# Varying an antibody Fv against an excisionase-family DNA-binding domain

The surface covered by this antibody was mostly helical. One stretch offered two glutamates beside a tyrosine, and another, near the C-terminus, mixed charged and hydrophobic side chains. The target was an excisionase-family DNA-binding domain from Clostridia.

Target sequence: MSTTSNSVPAGKENSILTVLSVSEVAEYLGVGKNRVYELLNDGSLKGFRMGATWKISRMALENYILNASEL

Starting Fv: VH: QITLKESGPTLVKPTQTLTLTCSFSGFSISTSRMYVGWIRQPPGKALEWLALIAYNDAKFHTTSLKTRLTISKDTSKNQVVLTMTNMDPVDTATYYCARMPFLLYSTEDGEDIWGQGTTVTVSS VL: ELVLTQPPSVSAAPGQKVTISCSGSSSKIAIGYLSWYQQLPGTAPKLLIYDAINRASGIPDRFSGSKSGTSATLGITGLQTGDEADYYCGTFDVRQLQYVFGGGTELTVL

All structures and all shifts in binding were computed, and none was checked by experiment. HC and LC mark residues of the antibody's heavy and light chains, each numbered sequentially, and residues without a chain label belong to the target.

At the start, the HC loops gathered around Glu62, Asn63 and Leu66. The first LC loop, CDR-L1, lay against Glu24, Glu27 and Tyr28, while LC Asp51 paired with Arg58. Each mutant was built from and compared with the best design so far, called the incumbent.

## 1. HC K59W and HC F102D

Together, HC K59W and HC F102D were predicted to be deleterious. HC Lys59 had made no stable contact, whereas HC Phe102 had rested against Glu62 and Leu66. The mutant could not be placed reliably on the target. An aspartate would plausibly suit neither an acidic nor a hydrophobic neighbour, but the two changes were not separated. The starting design was kept.

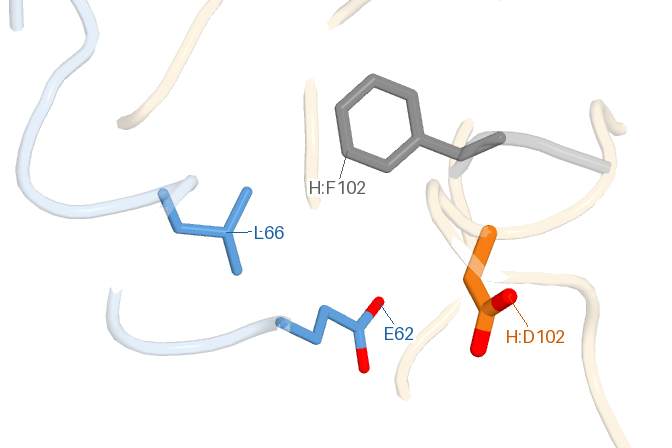
HC F102D beside Glu62 and Leu66, with the old side chain in gray, the new one in orange and target residues in blue. The close-ups each come from a single predicted structure, whose polar contacts are dashed; a bond that most other predictions lack is treated as absent in the text.

## 2. HC S106G

HC S106G was predicted to be neutral and was not kept. Neither serine nor glycine engaged the target steadily from this CDR-H3 position. Nearby, HC Tyr105 gained a contact with Met59, while HC Leu104 lost one with Glu62.

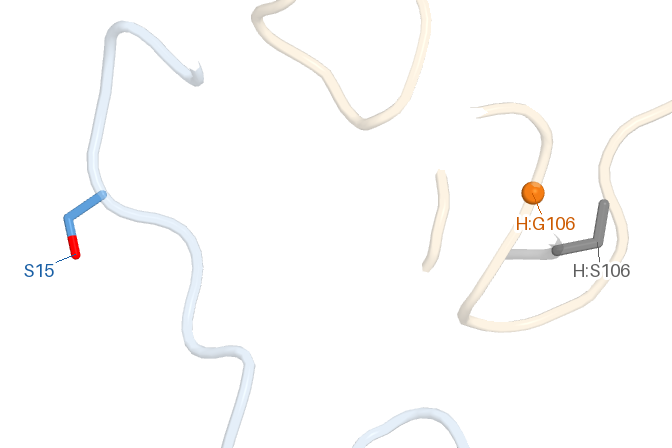
HC S106G shown with target Ser15.

## 3. LC A30R

With LC A30R, predicted affinity rose. The alanine in CDR-L1 had no lasting contact, but the arginine formed a salt bridge with Glu27. Its length and positive charge probably suited this acidic patch. CDR-H3 also adjusted: HC Leu104 gained a backbone hydrogen bond to Glu62, and HC Phe102 left Glu62 and Leu66. This mutant became the incumbent.

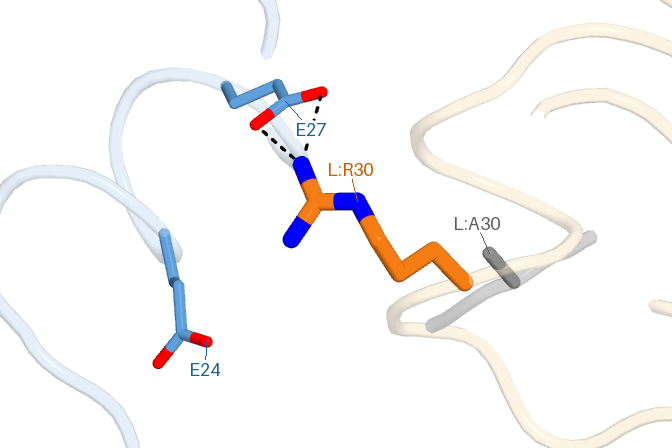
LC A30R shown with target Glu24 and Glu27.

## 4. HC T107A

HC T107A left the modelled interaction about as strong as before, so the incumbent stayed. This CDR-H3 position had no consistent target partner with either side chain, suggesting that the threonine hydroxyl contributed little.

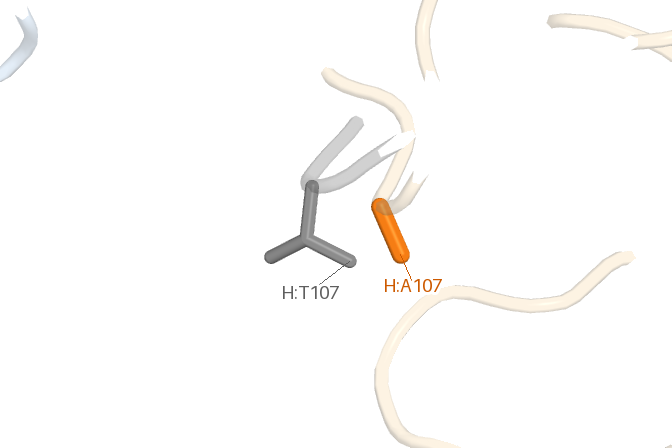
HC T107A, with the old binder laid onto the new pose and no target residue near enough to draw.

## 5. LC G32K

LC G32K was predicted to diminish binding greatly and was discarded. The glycine in CDR-L1 had hydrogen-bonded to Arg58 through its backbone. Lysine instead made a salt bridge with Glu24, the antibody shifted, and HC Leu104 lost its Leu61 contact and its backbone bond to Glu62. Accommodating the long side chain apparently cost more than the new charge pair returned.

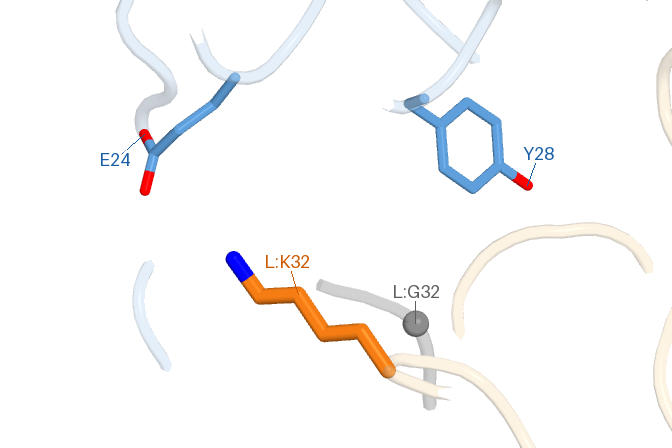
LC G32K shown with target Glu24 and Tyr28.

## 6. LC K28N

The LC K28N mutant was predicted to bind better. The lysine in CDR-L1 had leaned on target Tyr28, which the asparagine only grazed, so the local contact did not explain the gain. The effect may have been indirect: LC Arg95 gained a hydrogen bond to the Glu27 backbone, and HC Phe102 returned to Glu62 and Leu66, although two neighbouring leucines lost contacts there. The change joined LC A30R in the incumbent.

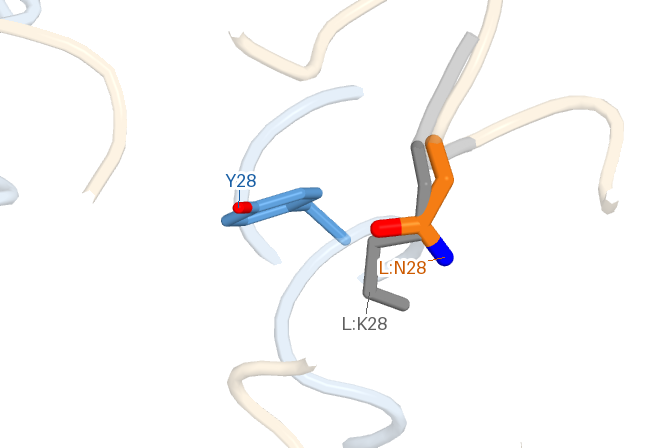
LC K28N shown with target Tyr28.

## 7. LC D51W

Predicted affinity held roughly level with LC D51W, which was not carried forward. The aspartate in CDR-L2 had touched Ser15 and formed a salt bridge with Arg58. Tryptophan lay against Asn14 and Arg58, and the backbone bond from LC Gly32 to Arg58 disappeared. Contact between the broad ring and the arginine may have offset the lost polar interactions.

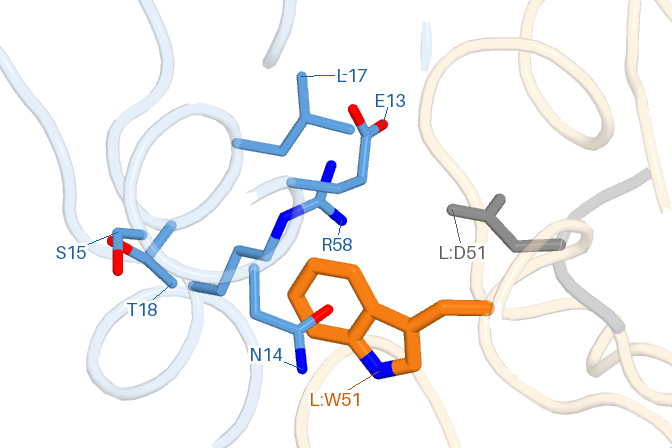
LC D51W among target Glu13, Asn14, Ser15, Leu17, Thr18 and Arg58.

## 8. HC L104Y

HC L104Y was predicted to be neutral, and the incumbent stood. The leucine in CDR-H3 had contacted Tyr28, Arg58 and Leu61. Tyrosine kept Arg58 and exchanged the others for Met59 and a backbone hydrogen bond to Glu62, apparently an even trade.

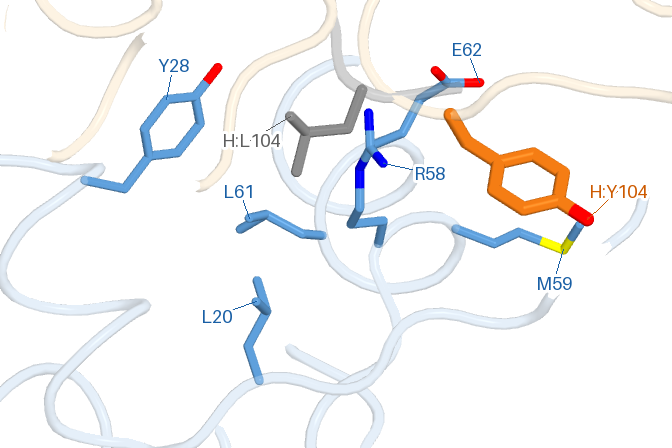
HC L104Y among target Leu20, Tyr28, Arg58, Met59, Leu61 and Glu62.

## 9. HC E108Y and LC L97N

Combining HC E108Y with LC L97N made little difference to predicted binding. In CDR-H3, the tyrosine brushed Lys12, where the glutamate had lacked a regular partner. In CDR-L3, the asparagine hydrogen-bonded to Ser69, replacing the leucine's faint contacts with Ile65 and Ser69. Losses elsewhere, including the HC Phe102 contacts with Glu62 and Leu66, may have cancelled any benefit. Neither change was kept.

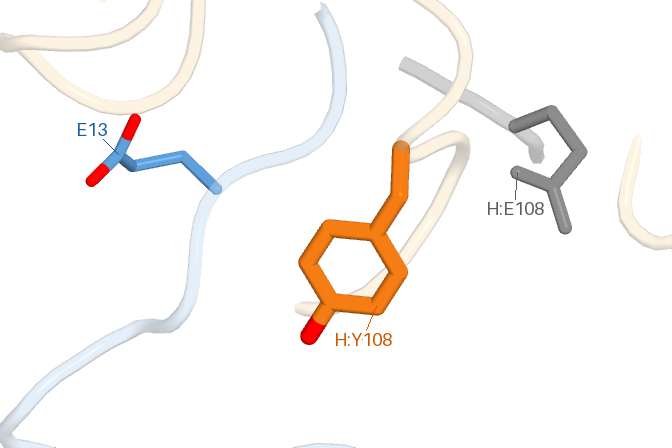
HC E108Y near target Glu13, with the old binder laid onto the new pose.

## 10. HC K59P

The HC K59P mutant was predicted to bind about as well as the incumbent, which remained in place. Neither residue held a target contact, and CDR-H2 seemed to tolerate proline's restricted backbone here.

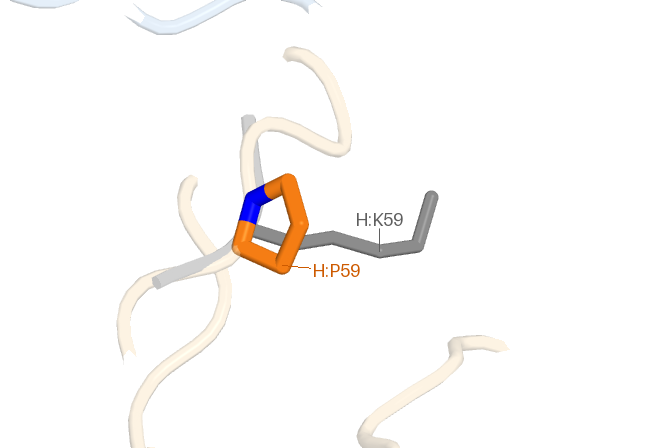
HC K59P, with no target residue near enough to draw.

## 11. HC Y105F and LC R30G

With HC Y105F and LC R30G, the modelled interaction got weaker, and both were dropped. Phenylalanine preserved the tyrosine's Met59 contact and backbone bond to Glu62, but no longer nestled against Ile16 or Glu62. Glycine gave up the salt bridges that LC Arg30 was by then making with both Glu24 and Glu27. Given mutant 3, losing the arginine was the likelier cause, though this pair could not establish that.

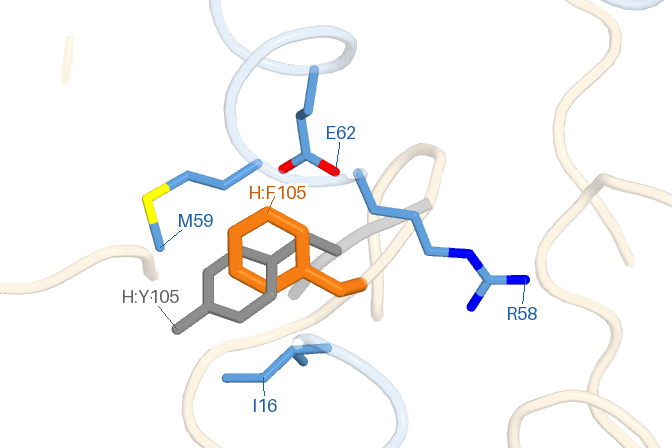
HC Y105F among target Ile16, Arg58, Met59 and Glu62.

## 12. LC V94Y

LC V94Y was predicted to be deleterious and was set aside. Both side chains met Tyr28, Leu29 and Ile65 from CDR-L3. Elsewhere, HC Arg33 lost its salt bridge with Glu62, and LC Arg95 lost its hydrogen bond to the Tyr28 backbone. The larger ring may have fitted this hydrophobic patch only by disturbing other contacts.

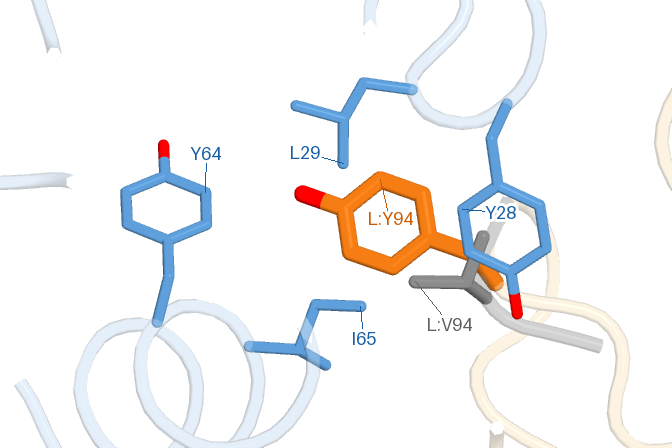
LC V94Y among target Tyr28, Leu29, Tyr64 and Ile65.

## 13. LC Y50S

LC Y50S left predicted affinity essentially unchanged and was not adopted. This framework tyrosine had only skimmed Lys12 and Glu13, so there was probably little to lose when serine fell out of contact. Meanwhile, HC Glu111 gained a salt bridge with Lys12, and LC Asp51 a hydrogen bond to Ser15.

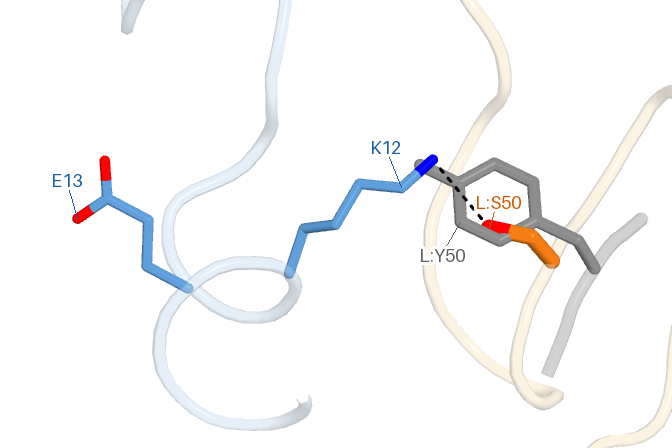
LC Y50S shown with target Lys12 and Glu13.

## 14. LC S27G

LC S27G was predicted to be neutral, leaving the incumbent as it was. The serine in CDR-L1 had sat against target Glu27 and Tyr28, which glycine hardly reached. Among several rearrangements, LC Ser26 gained a hydrogen bond to Glu27, perhaps compensating.

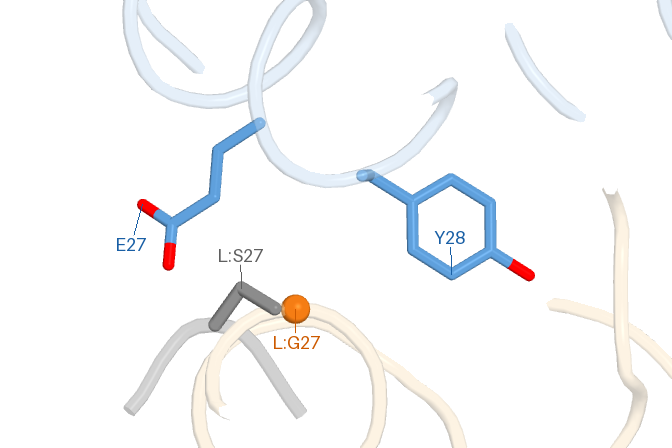
LC S27G shown with target Glu27 and Tyr28.

## 15. LC G32R

With LC G32R, predicted affinity fell steeply, and the glycine was retained. As with lysine, a salt bridge to Glu24 replaced the backbone bond to Arg58, and the antibody moved. LC Arg30 also lost its own bridge to Glu24. The two mutants suggested that a long, positive side chain did not fit here, although they could not distinguish size from charge.

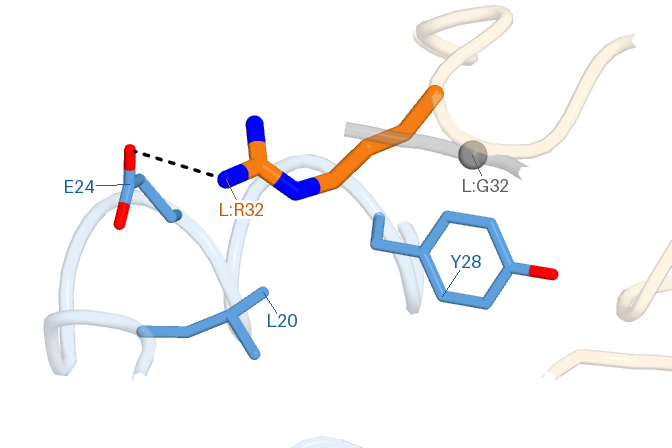
LC G32R shown with target Leu20, Glu24 and Tyr28.

## 16. LC I31Y and LC Y50E

LC I31Y and LC Y50E together were predicted to boost binding. In CDR-L1, tyrosine preserved the isoleucine's contacts with Leu20, Glu24 and Tyr28 and its backbone bond to Arg58, while also reaching Glu27 and hydrogen-bonding to it. In the framework, glutamate turned a glancing contact with Lys12 into a salt bridge. Both offered plausible gains, one through a ring with a polar tip and the other through complementary charge, so neither could be credited alone. Both entered the incumbent.

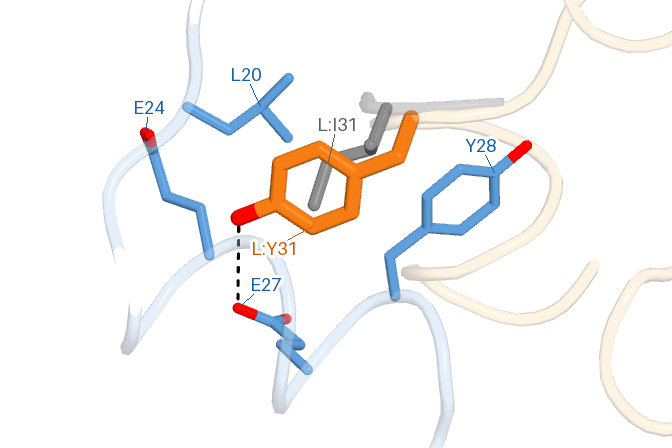
LC I31Y among target Leu20, Glu24, Glu27 and Tyr28.

## 17. HC F102M and LC S27I

The mutant carrying HC F102M and LC S27I was predicted to bind worse and was not kept. The phenylalanine had spanned Glu62, Ile65 and Leu66, whereas methionine reached only Glu62. Isoleucine contacted Glu27 and Tyr28 but lacked the serine's hydrogen bond to the Tyr28 backbone. The pose moved, and HC Arg33 lost its salt bridge with Glu62. Either change, or both, could have been responsible.

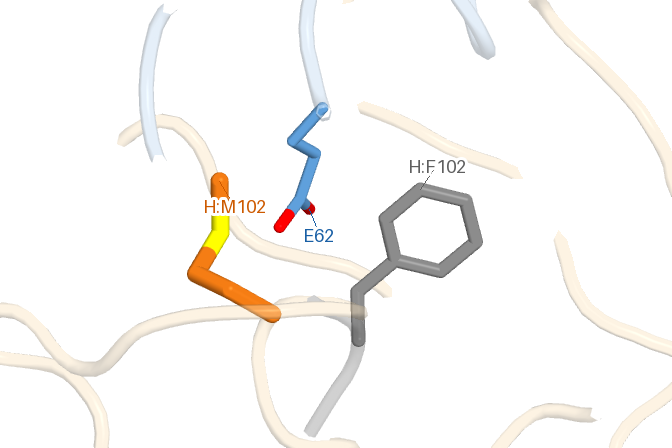
HC F102M near target Glu62, with the old binder laid onto the new pose.

## The final design

The best design was mutant 16, which carried LC K28N, A30R, I31Y and Y50E with an unchanged HC. It was predicted to bind far better than the starting Fv, and its interface was modelled with moderate confidence.

Final Fv: VH: QITLKESGPTLVKPTQTLTLTCSFSGFSISTSRMYVGWIRQPPGKALEWLALIAYNDAKFHTTSLKTRLTISKDTSKNQVVLTMTNMDPVDTATYYCARMPFLLYSTEDGEDIWGQGTTVTVSS VL: ELVLTQPPSVSAAPGQKVTISCSGSSSNIRYGYLSWYQQLPGTAPKLLIEDAINRASGIPDRFSGSKSGTSATLGITGLQTGDEADYYCGTFDVRQLQYVFGGGTELTVL

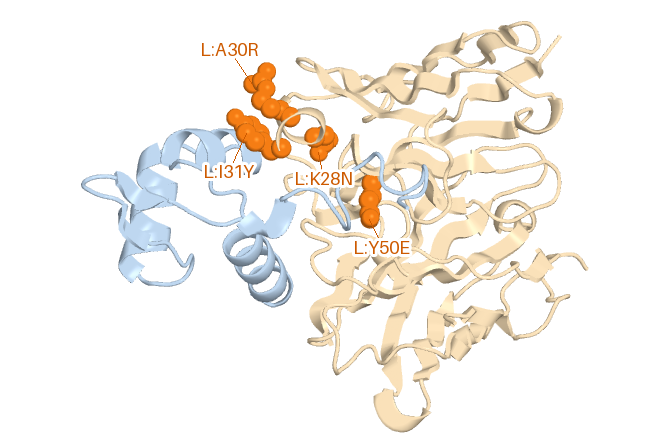
The whole final complex, with the target in pale blue, the binder in pale orange and side chains that differ from the start as orange spheres.

## What this target wants from a binder

The predictions favored a long, positive side chain at LC position 30, facing Glu24 and Glu27. They also favored the combination of LC Tyr31, lying across that helix, and an acidic LC Glu50 opposite Lys12. Asparagine was preferred to lysine at LC position 28, for no clear local reason.

On the C-terminal helix, the modelled interface rested on aromatic and aliphatic side chains. HC Tyr35, HC Tyr55, HC Phe60 and HC Phe102 surrounded Leu66, while HC Leu103 and HC Leu104 covered the stretch from Arg58 to Glu62. Opposite charges completed the fit, with HC Arg33 meeting Glu62 and LC Asp51 meeting Arg58, although tryptophan could stand in for that aspartate.

The predictions also favored keeping glycine at LC position 32 and a compact valine at LC position 94. Lysine and arginine at the former were the clearest changes to avoid, despite their new salt bridges, and tyrosine was disfavored at the latter. HC Phe102 looked worth preserving too, though it was only ever replaced alongside another change.